Researcher: The target is a YbjN domain-containing protein from Pseudomonadota: MTNLASEDPVAALHNPLDLLEQLVAEQDWAYDRISDDEVSAVVPGSWCEYQLRFFWREEESVLQVACAFDMRVPDAKRGVIYETLGLINERMWMGHFELWSEDGTVLFRHASFLDEDVSGMSLNHAELLIQCAISECERLYPVFQFVLWAGKKPGEALESALLETAGEA

The starting design is a 68-residue minibinder: NNDDLKAREFPFRDEDGNREVFVMVREPGQPPSFGLFPDDDSFLDDLEAWLDSLGITLEDFFEALRRQ

Modelled complex:
Amino acid sequence: MTNLASEDPVAALHNPLDLLEQLVAEQDWAYDRISDDEVSAVVPGSWCEYQLRFFWREEESVLQVACAFDMRVPDAKRGVIYETLGLINERMWMGHFELWSEDGTVLFRHASFLDEDVSGMSLNHAELLIQCAISECERLYPVFQFVLWAGKKPGEALESALLETAGEA
Amino acid sequence: NNDDLKAREFPFRDEDGNREVFVMVREPGQPPSFGLFPDDDSFLDDLEAWLDSLGITLEDFFEALRRQ
Repeated sequence: MTNLASEDPVAALHNPLDLLEQLVAEQDWAYDRISDDEVSAVVPGSWCEYQLRFFWREEESVLQVACAFDMRVPDAKRGVIYETLGLINERMWMGHFELWSEDGTVLFRHASFLDEDVSGMSLNHAELLIQCAISECERLYPVFQFVLWAGKKPGEALESALLETAGEA
Repeated sequence: NNDDLKAREFPFRDEDGNREVFVMVREPGQPPSFGLFPDDDSFLDDLEAWLDSLGITLEDFFEALRRQ
């Protein structure tokens, strides 16, 4: 057993979670660096606390963000939420919303390859990733509640949300 | 004077062409509350009664909308 003199793990030199952890800490959000491969934070949003999580798969150089609402979709509403997801995701350029069928959680998720030849994630990239995940959750949370609470059709919900975004001023 | 109140309203038309308003409010540390109202002459009275049941004044609601 030669671990005393052999080598340091190579993986940490390009870990994007180091920068992401720094950024969430600077926001005074409750957060936890769960491992080399995961950071979790609680984001105080307009409508709920979002559960923001980052996952790093070093071997594949894949960074994944997930940002979950604090809602649970009842079994009876899964069909209408699947339709809602289809309409939302058709319009999204980056990332997607999904429903975890086992517990009814709705979340935003996005994954990307990071360039292995770059010396880490840029500050601008990390900031945009955090802001995008939160902004999409802020924008689409009302659509899910429009369908879940108000019982309106998914097309009506999305059309209303688009009008509200365009016409506010 | 509830500076931390969050509020949004979403006017829309249902499939029969009726105008409605979906309303969301949230006080800090609480889950959001929702309301659905016809968008007609009774809207403000119906809204105020609903907000009263939540302990929210109409004044605070409109101030919160302006902050959004």

How does it sit?

Modeller: Three binder strands lay Phe10, Phe12, Phe22, Met24, Phe34 and Leu36 over a largely aromatic target surface that includes Trp47, Tyr141, Phe146 and Trp149. Charged residues add salt bridges and hydrogen bonds. All structures here, and all gains or losses in binding, are computed rather than measured.

Researcher: Binder Lys6 rests on target Trp47, and Arg26 hydrogen-bonds to the target's Gly45–Trp47 backbone. How does binding shift with Lys6 to Trp and Arg26 to Val?

Modeller: It is predicted to shift downward. No reliable pose emerges, but valine's side chain cannot make those hydrogen bonds, which may contribute.

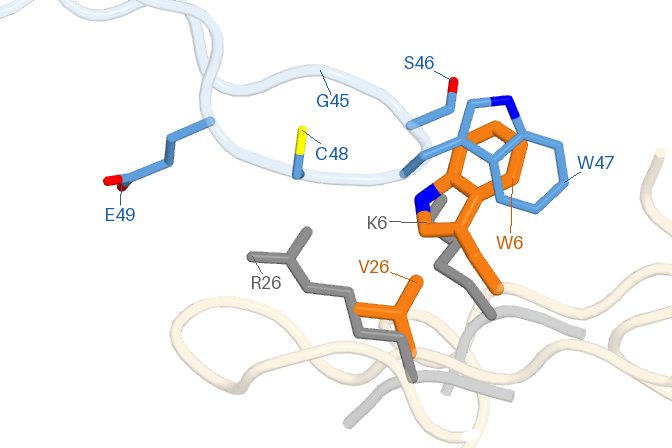
Arg26 to Val and Lys6 to Trp by target Gly45–Glu49, with old side chains gray, new ones orange and target residues blue. Here and below, any dashes link polar atoms that lie close in one sampled model; the description keeps to bonds found in a majority of the models.

Researcher: Binder Pro11 grazes target Ser160, Phe12 meets target Phe146 and Lys152, and Phe34 meets target Gln145 and Trp149. True or false: Pro11 to Arg, Phe12 to Leu and Phe34 to Gln would outperform the working design.

Modeller: False, the variant is predicted to underperform badly. Its placement is uncertain; losing two rings probably weakens the packing.

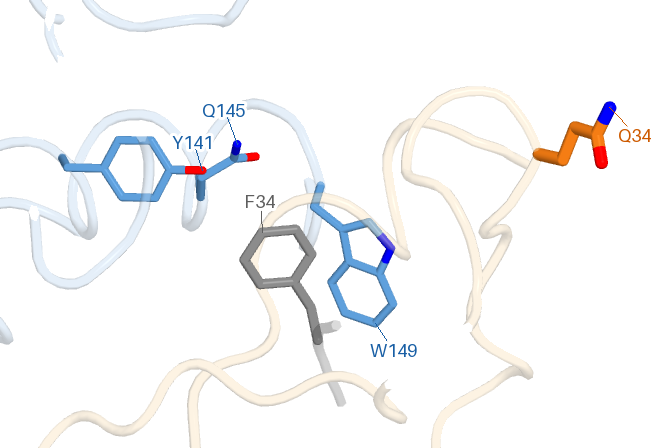
Phe34 to Gln, overlaid on the earlier pose, by target Gln145 and Trp149.

Researcher: Binder Met24 sits against target Trp47, Tyr141 and Pro142. Tell me whether Met24 to Phe, with Phe12 to Val and Phe34 to Gly, leaves binding better or worse.

Modeller: Far worse, by prediction, with no dependable pose. The added ring apparently cannot compensate for two removed elsewhere.

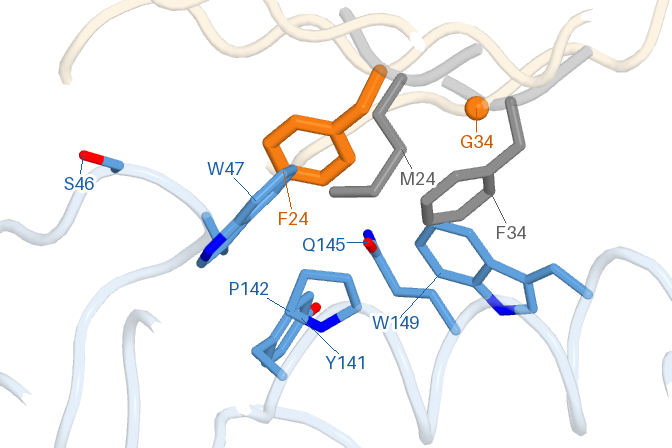
Met24 to Phe and Phe34 to Gly by target Trp47, Tyr141 and Trp149.

Researcher: Binder Leu36 leans on target Trp149. Does the variant with Leu36 to Met and Arg26 to Asn hold on more tightly?

Modeller: Seemingly not; its predicted grip loosens sharply. The geometry is unresolved, but asparagine may be too short to reach the target loop.

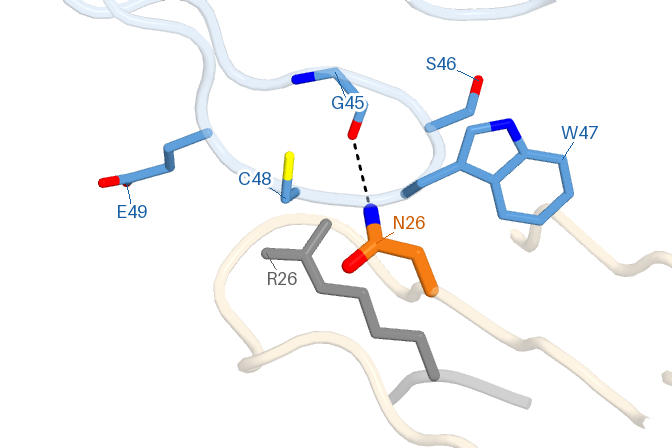
Arg26 to Asn by target Gly45–Glu49.

Researcher: Would you expect Pro11 to Thr and Met24 to Gly to loosen the hold?

Modeller: Yes, the modelled hold loosens. No clear pose results, though glycine presumably leaves a gap where methionine packs.

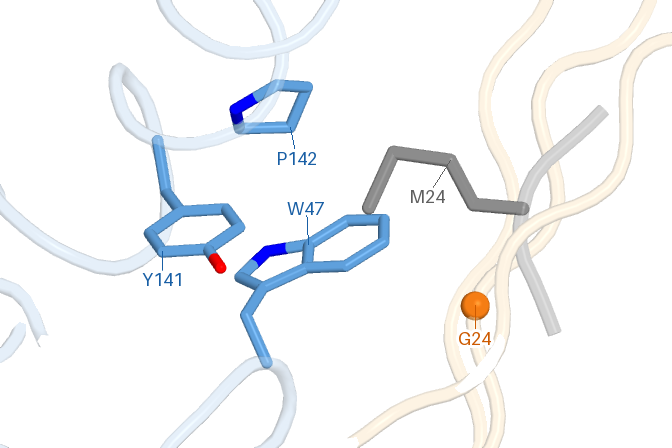
Met24 to Gly by target Trp47, Tyr141 and Pro142.

Researcher: What is the expected affinity change for Phe12 to Asp, Arg26 to Thr and Phe34 to Ile?

Modeller: A large predicted decrease. The new contacts are unknown, but disturbing three contact points together likely costs both packing and hydrogen bonds.

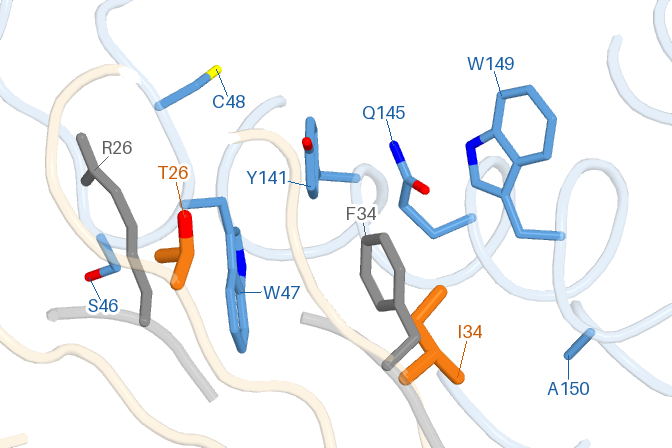
Arg26 to Thr and Phe34 to Ile by target Trp47 and Trp149.

Researcher: Binder Glu9 only brushes target Glu164. How does binding shift, if at all, with Glu9 to Asp and Phe12 to Trp?

Modeller: Downward, in the prediction, without a trustworthy pose. Tryptophan keeps position 12 aromatic, so shape may matter too, unless the shorter acid is responsible.

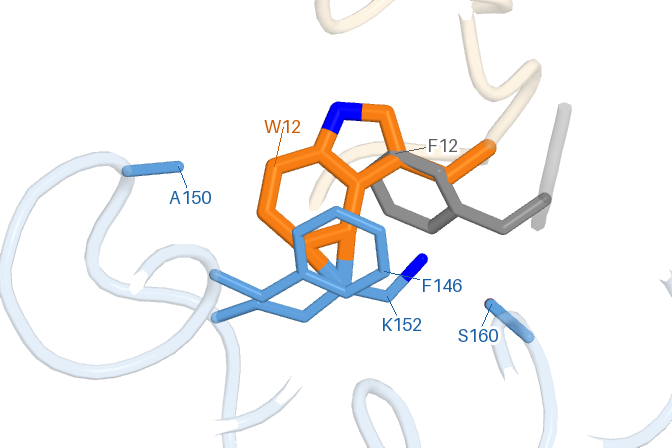
Phe12 to Trp by target Phe146 and Lys152.

Researcher: Binder Arg8 touches target Trp47 and pairs with its Glu164, while Phe10 covers target Pro142 and Phe146. True or false: Arg8 to Tyr, Phe10 to Trp and Met24 to Arg would beat the working design.

Modeller: False, predicted binding falls far short. No pose is convincing; plausible costs are a lost salt bridge and a charge placed among nonpolar rings.

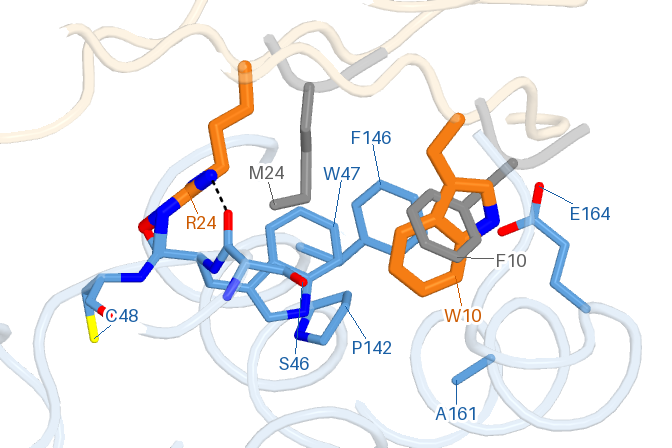
Phe10 to Trp and Met24 to Arg by target Trp47, Pro142 and Phe146.

Researcher: Binder Ala7 skims target Trp47. Is binding better or worse with Ala7 to Pro and Phe12 to Ser?

Modeller: Worse, as computed, and the placement is unclear. Proline may distort the strand, and serine offers little surface for packing.

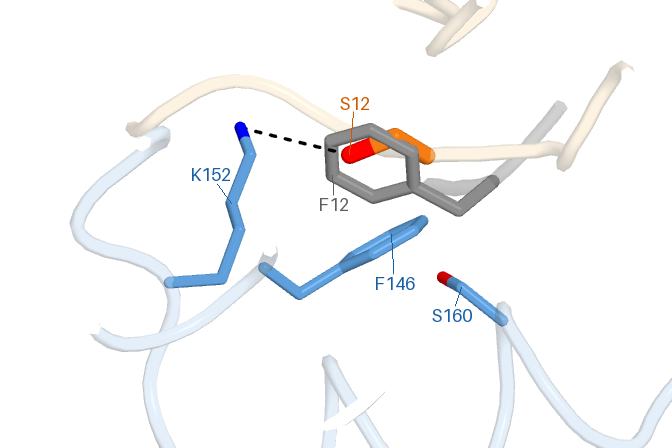
Phe12 to Ser by target Phe146, Lys152 and Ser160.

Researcher: Binder Glu15 forms a salt bridge with target Lys153. Do Phe12 to Val, Glu15 to Gln and Arg26 to Glu tighten the grip?

Modeller: Seemingly not; the modelled grip loosens greatly, with no settled pose. Among several possible costs, glutamate cannot donate hydrogen bonds to backbone carbonyls as arginine can.

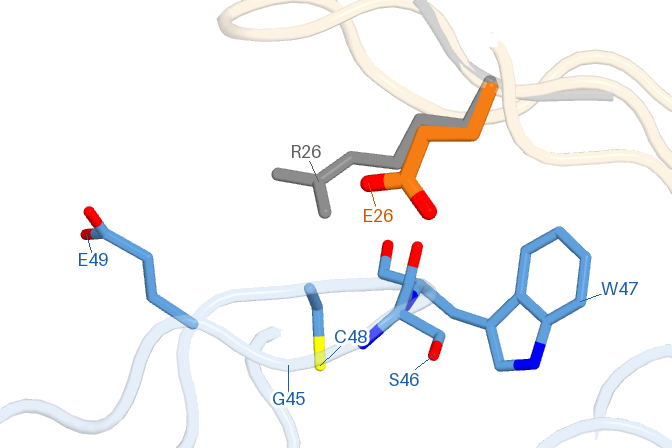
Arg26 to Glu, overlaid on the earlier pose, by target Gly45–Glu49.

Researcher: Binder Pro32, in a loop, lightly touches target Trp47 and Tyr141; Leu65, in the binder's second helix, has no lasting target contact. Would you expect Pro32 to Val and Leu65 to Ala to loosen the hold?

Modeller: No, the predicted hold tightens greatly, and this variant replaces the start as the working design. Val32 packs against target Tyr141, and Phe12 gains target Ser160. Valine may extend the hydrophobic interface, though its effect cannot be separated from Ala65's.

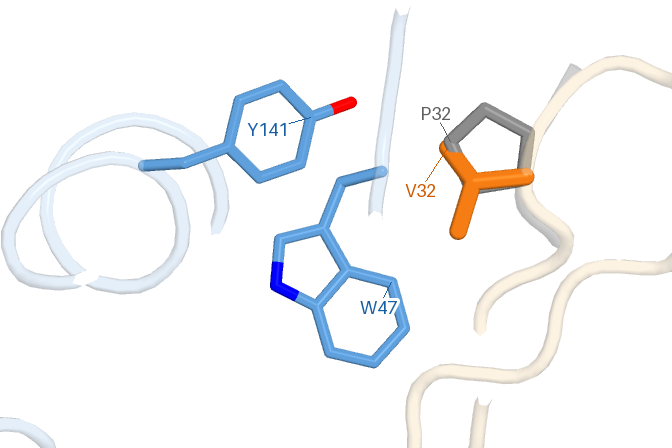
Pro32 to Val by target Trp47 and Tyr141.

Researcher: Binder Asp14 just reaches target Lys152 and Glu156. What affinity change is expected for Asp14 to Glu with Ala7 to Leu?

Modeller: A large computed decrease. Leu7 still only skims target Trp47, Glu14 gains a salt bridge with target Lys152, and Phe12 adds target Glu156. These contacts don't explain the loss.

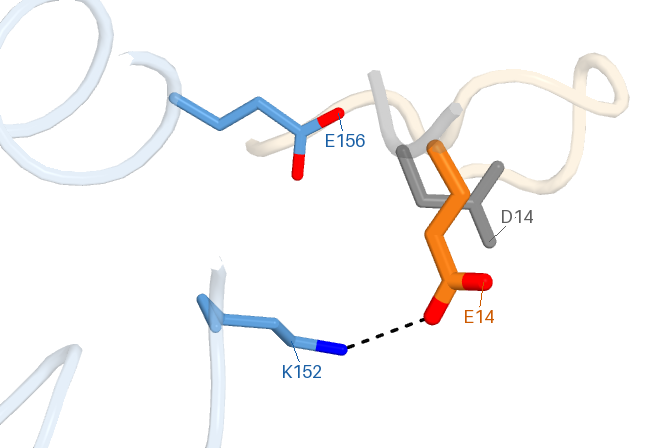
Asp14 to Glu by target Lys152 and Glu156.

Researcher: Binder Phe12 now meets target Phe146, Lys152 and Ser160. How does binding shift with Phe12 to Asp and Asp14 to Glu?

Modeller: It is predicted to shift steeply downward. Asp12 pairs with target Lys152, but the ring's packing is gone and Glu14 approaches target Glu156, probably with some repulsion. Binder Glu15's salt bridge and Val32's packing also disappear.

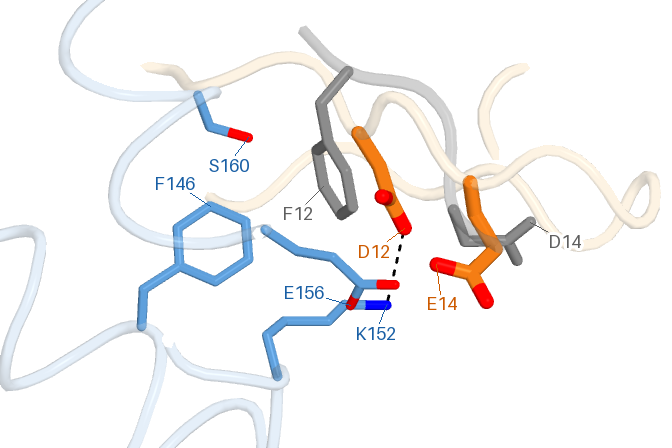
Phe12 to Asp and Asp14 to Glu by target Phe146, Lys152 and Glu156.

Researcher: Binder Gly35 grazes target Trp149, where binder Leu36 rests. True or false: Gly35 to Lys and Leu36 to Tyr would outperform the working design.

Modeller: False, the variant is expected to underperform by a wide margin. Lys35 makes no stable contact, and Tyr36 meets target Ala150 instead. Losing that tryptophan contact, along with binder Glu15's salt bridge, may outweigh contacts gained elsewhere.

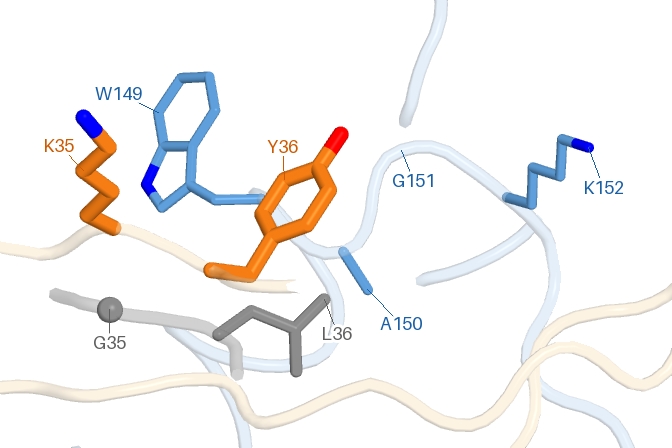
Leu36 to Tyr and Gly35 to Lys by target Trp149 and Ala150.

Researcher: Tell me whether Asp14 to Glu and Met24 to Ile leave binding better or worse.

Modeller: Much worse, as modelled. Glu14 pairs with target Lys152, but Ile24 loses target Pro142, Phe10 loses target Phe146, and Phe22 loses target Gln145. Branched isoleucine may fit less well than flexible methionine, although Glu14 could share the blame.

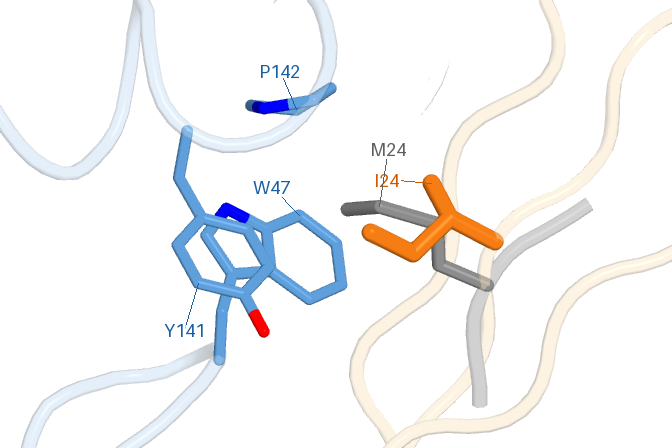
Met24 to Ile by target Trp47, Tyr141 and Pro142.

Researcher: Binder Glu20 forms a salt bridge with target Lys152; binder Val25 has no consistent contact. Do Glu20 to Asp and Val25 to Ile give a tighter hold?

Modeller: Seemingly not; the predicted grip loosens. Neither new residue steadily engages the target, and Phe12 loses target Ser160. Aspartate is probably too short for the bridge.

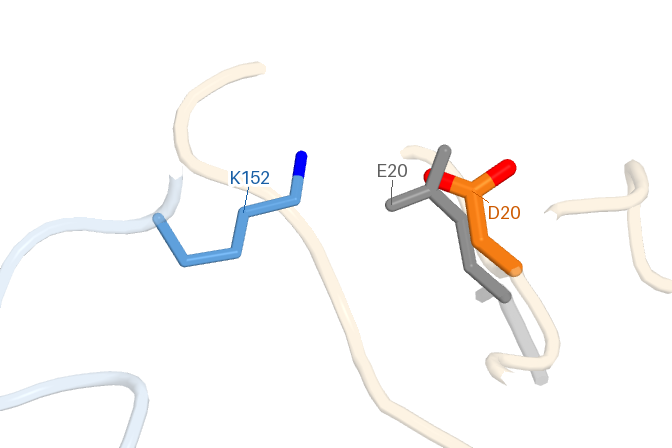
Glu20 to Asp by target Lys152.

Researcher: Binder Phe10 now touches target Pro142, Phe146 and Ala161. Would you expect Phe10 to Tyr, Glu15 to Gln and Met24 to Gln to loosen the hold?

Modeller: Yes, the computed hold loosens severely, leaving no credible pose. Polar groups may suit the nonpolar patch poorly, and glutamine cannot keep binder Glu15's salt bridge.

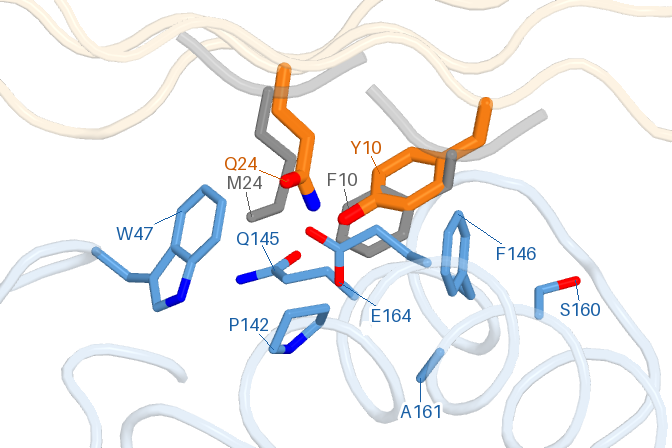
Phe10 to Tyr and Met24 to Gln by target Trp47, Pro142 and Phe146.

Researcher: In the working design, Pro11, Arg19 and the helical Ser53 lack steady target contacts. What is the expected affinity change for Pro11 to Leu, Arg19 to Pro and Ser53 to Thr?

Modeller: A predicted increase, and all three are kept. Leu11 makes a backbone hydrogen bond to target Ser160, and Phe12 adds target Glu156 and Ala157. Binder Pro19 and Thr53 gain no steady contacts, Glu15's salt bridge goes, and Phe22 leaves target Gln145. Replacing Pro11 frees a backbone NH, which may help seat the strand, though no edit is isolated.

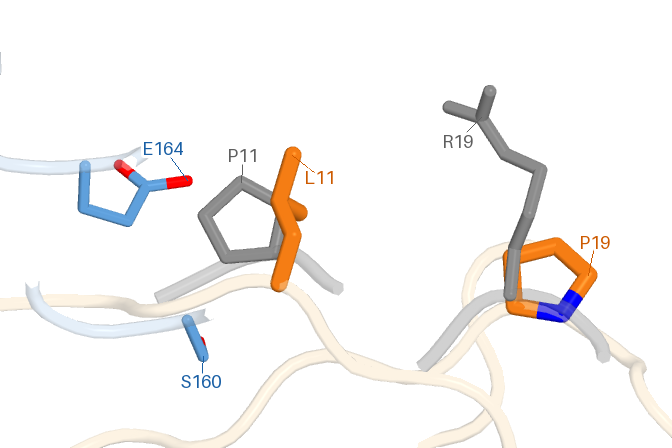
Pro11 to Leu and Arg19 to Pro, with target Ser160 and Glu164.

Researcher: Which design is best overall?

Modeller: That variant, predicted to bind far better than the start, and with a confident interface. It carries Pro11 to Leu, Arg19 to Pro, Pro32 to Val, Ser53 to Thr and Leu65 to Ala: NNDDLKAREFLFRDEDGNPEVFVMVREPGQPVSFGLFPDDDSFLDDLEAWLDTLGITLEDFFEAARRQ

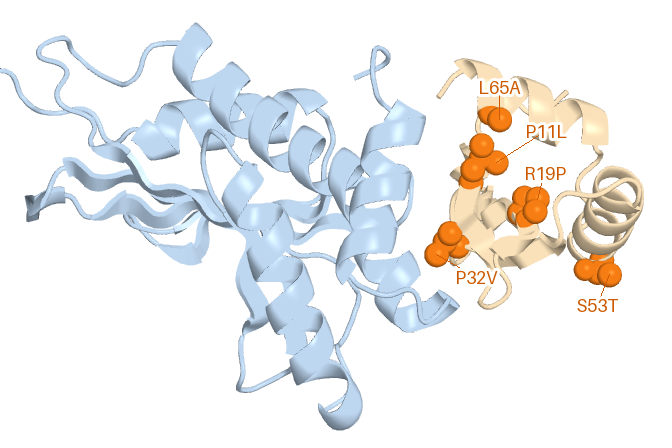
The final complex, target pale blue and binder pale orange, with changed side chains as orange spheres.

Researcher: What does this target want from a binder?

Modeller: Edits always come in combination, so individual roles are inferred. The predictions favor a hydrophobic binder face: phenylalanines at 10, 12 and 22 around target Phe146, Phe34 and Leu36 on target Trp149, and flexible Met24 against target Trp47, Tyr141 and Pro142. Around it, they favor long charged side chains, with Arg26 reaching the target's Gly45–Trp47 backbone and Glu20 reaching target Lys152. The gains accompany replacing binder prolines 11 and 32 with leucine and valine, the former offering a backbone hydrogen bond.

They argue against shrinking or enlarging the phenylalanines, putting polar groups on that face, replacing binder Met24, Arg26 or Leu36, and shortening Glu20. Extra salt bridges are no guarantee: every variant with binder Glu14 is predicted to bind much worse, even when it pairs with target Lys152.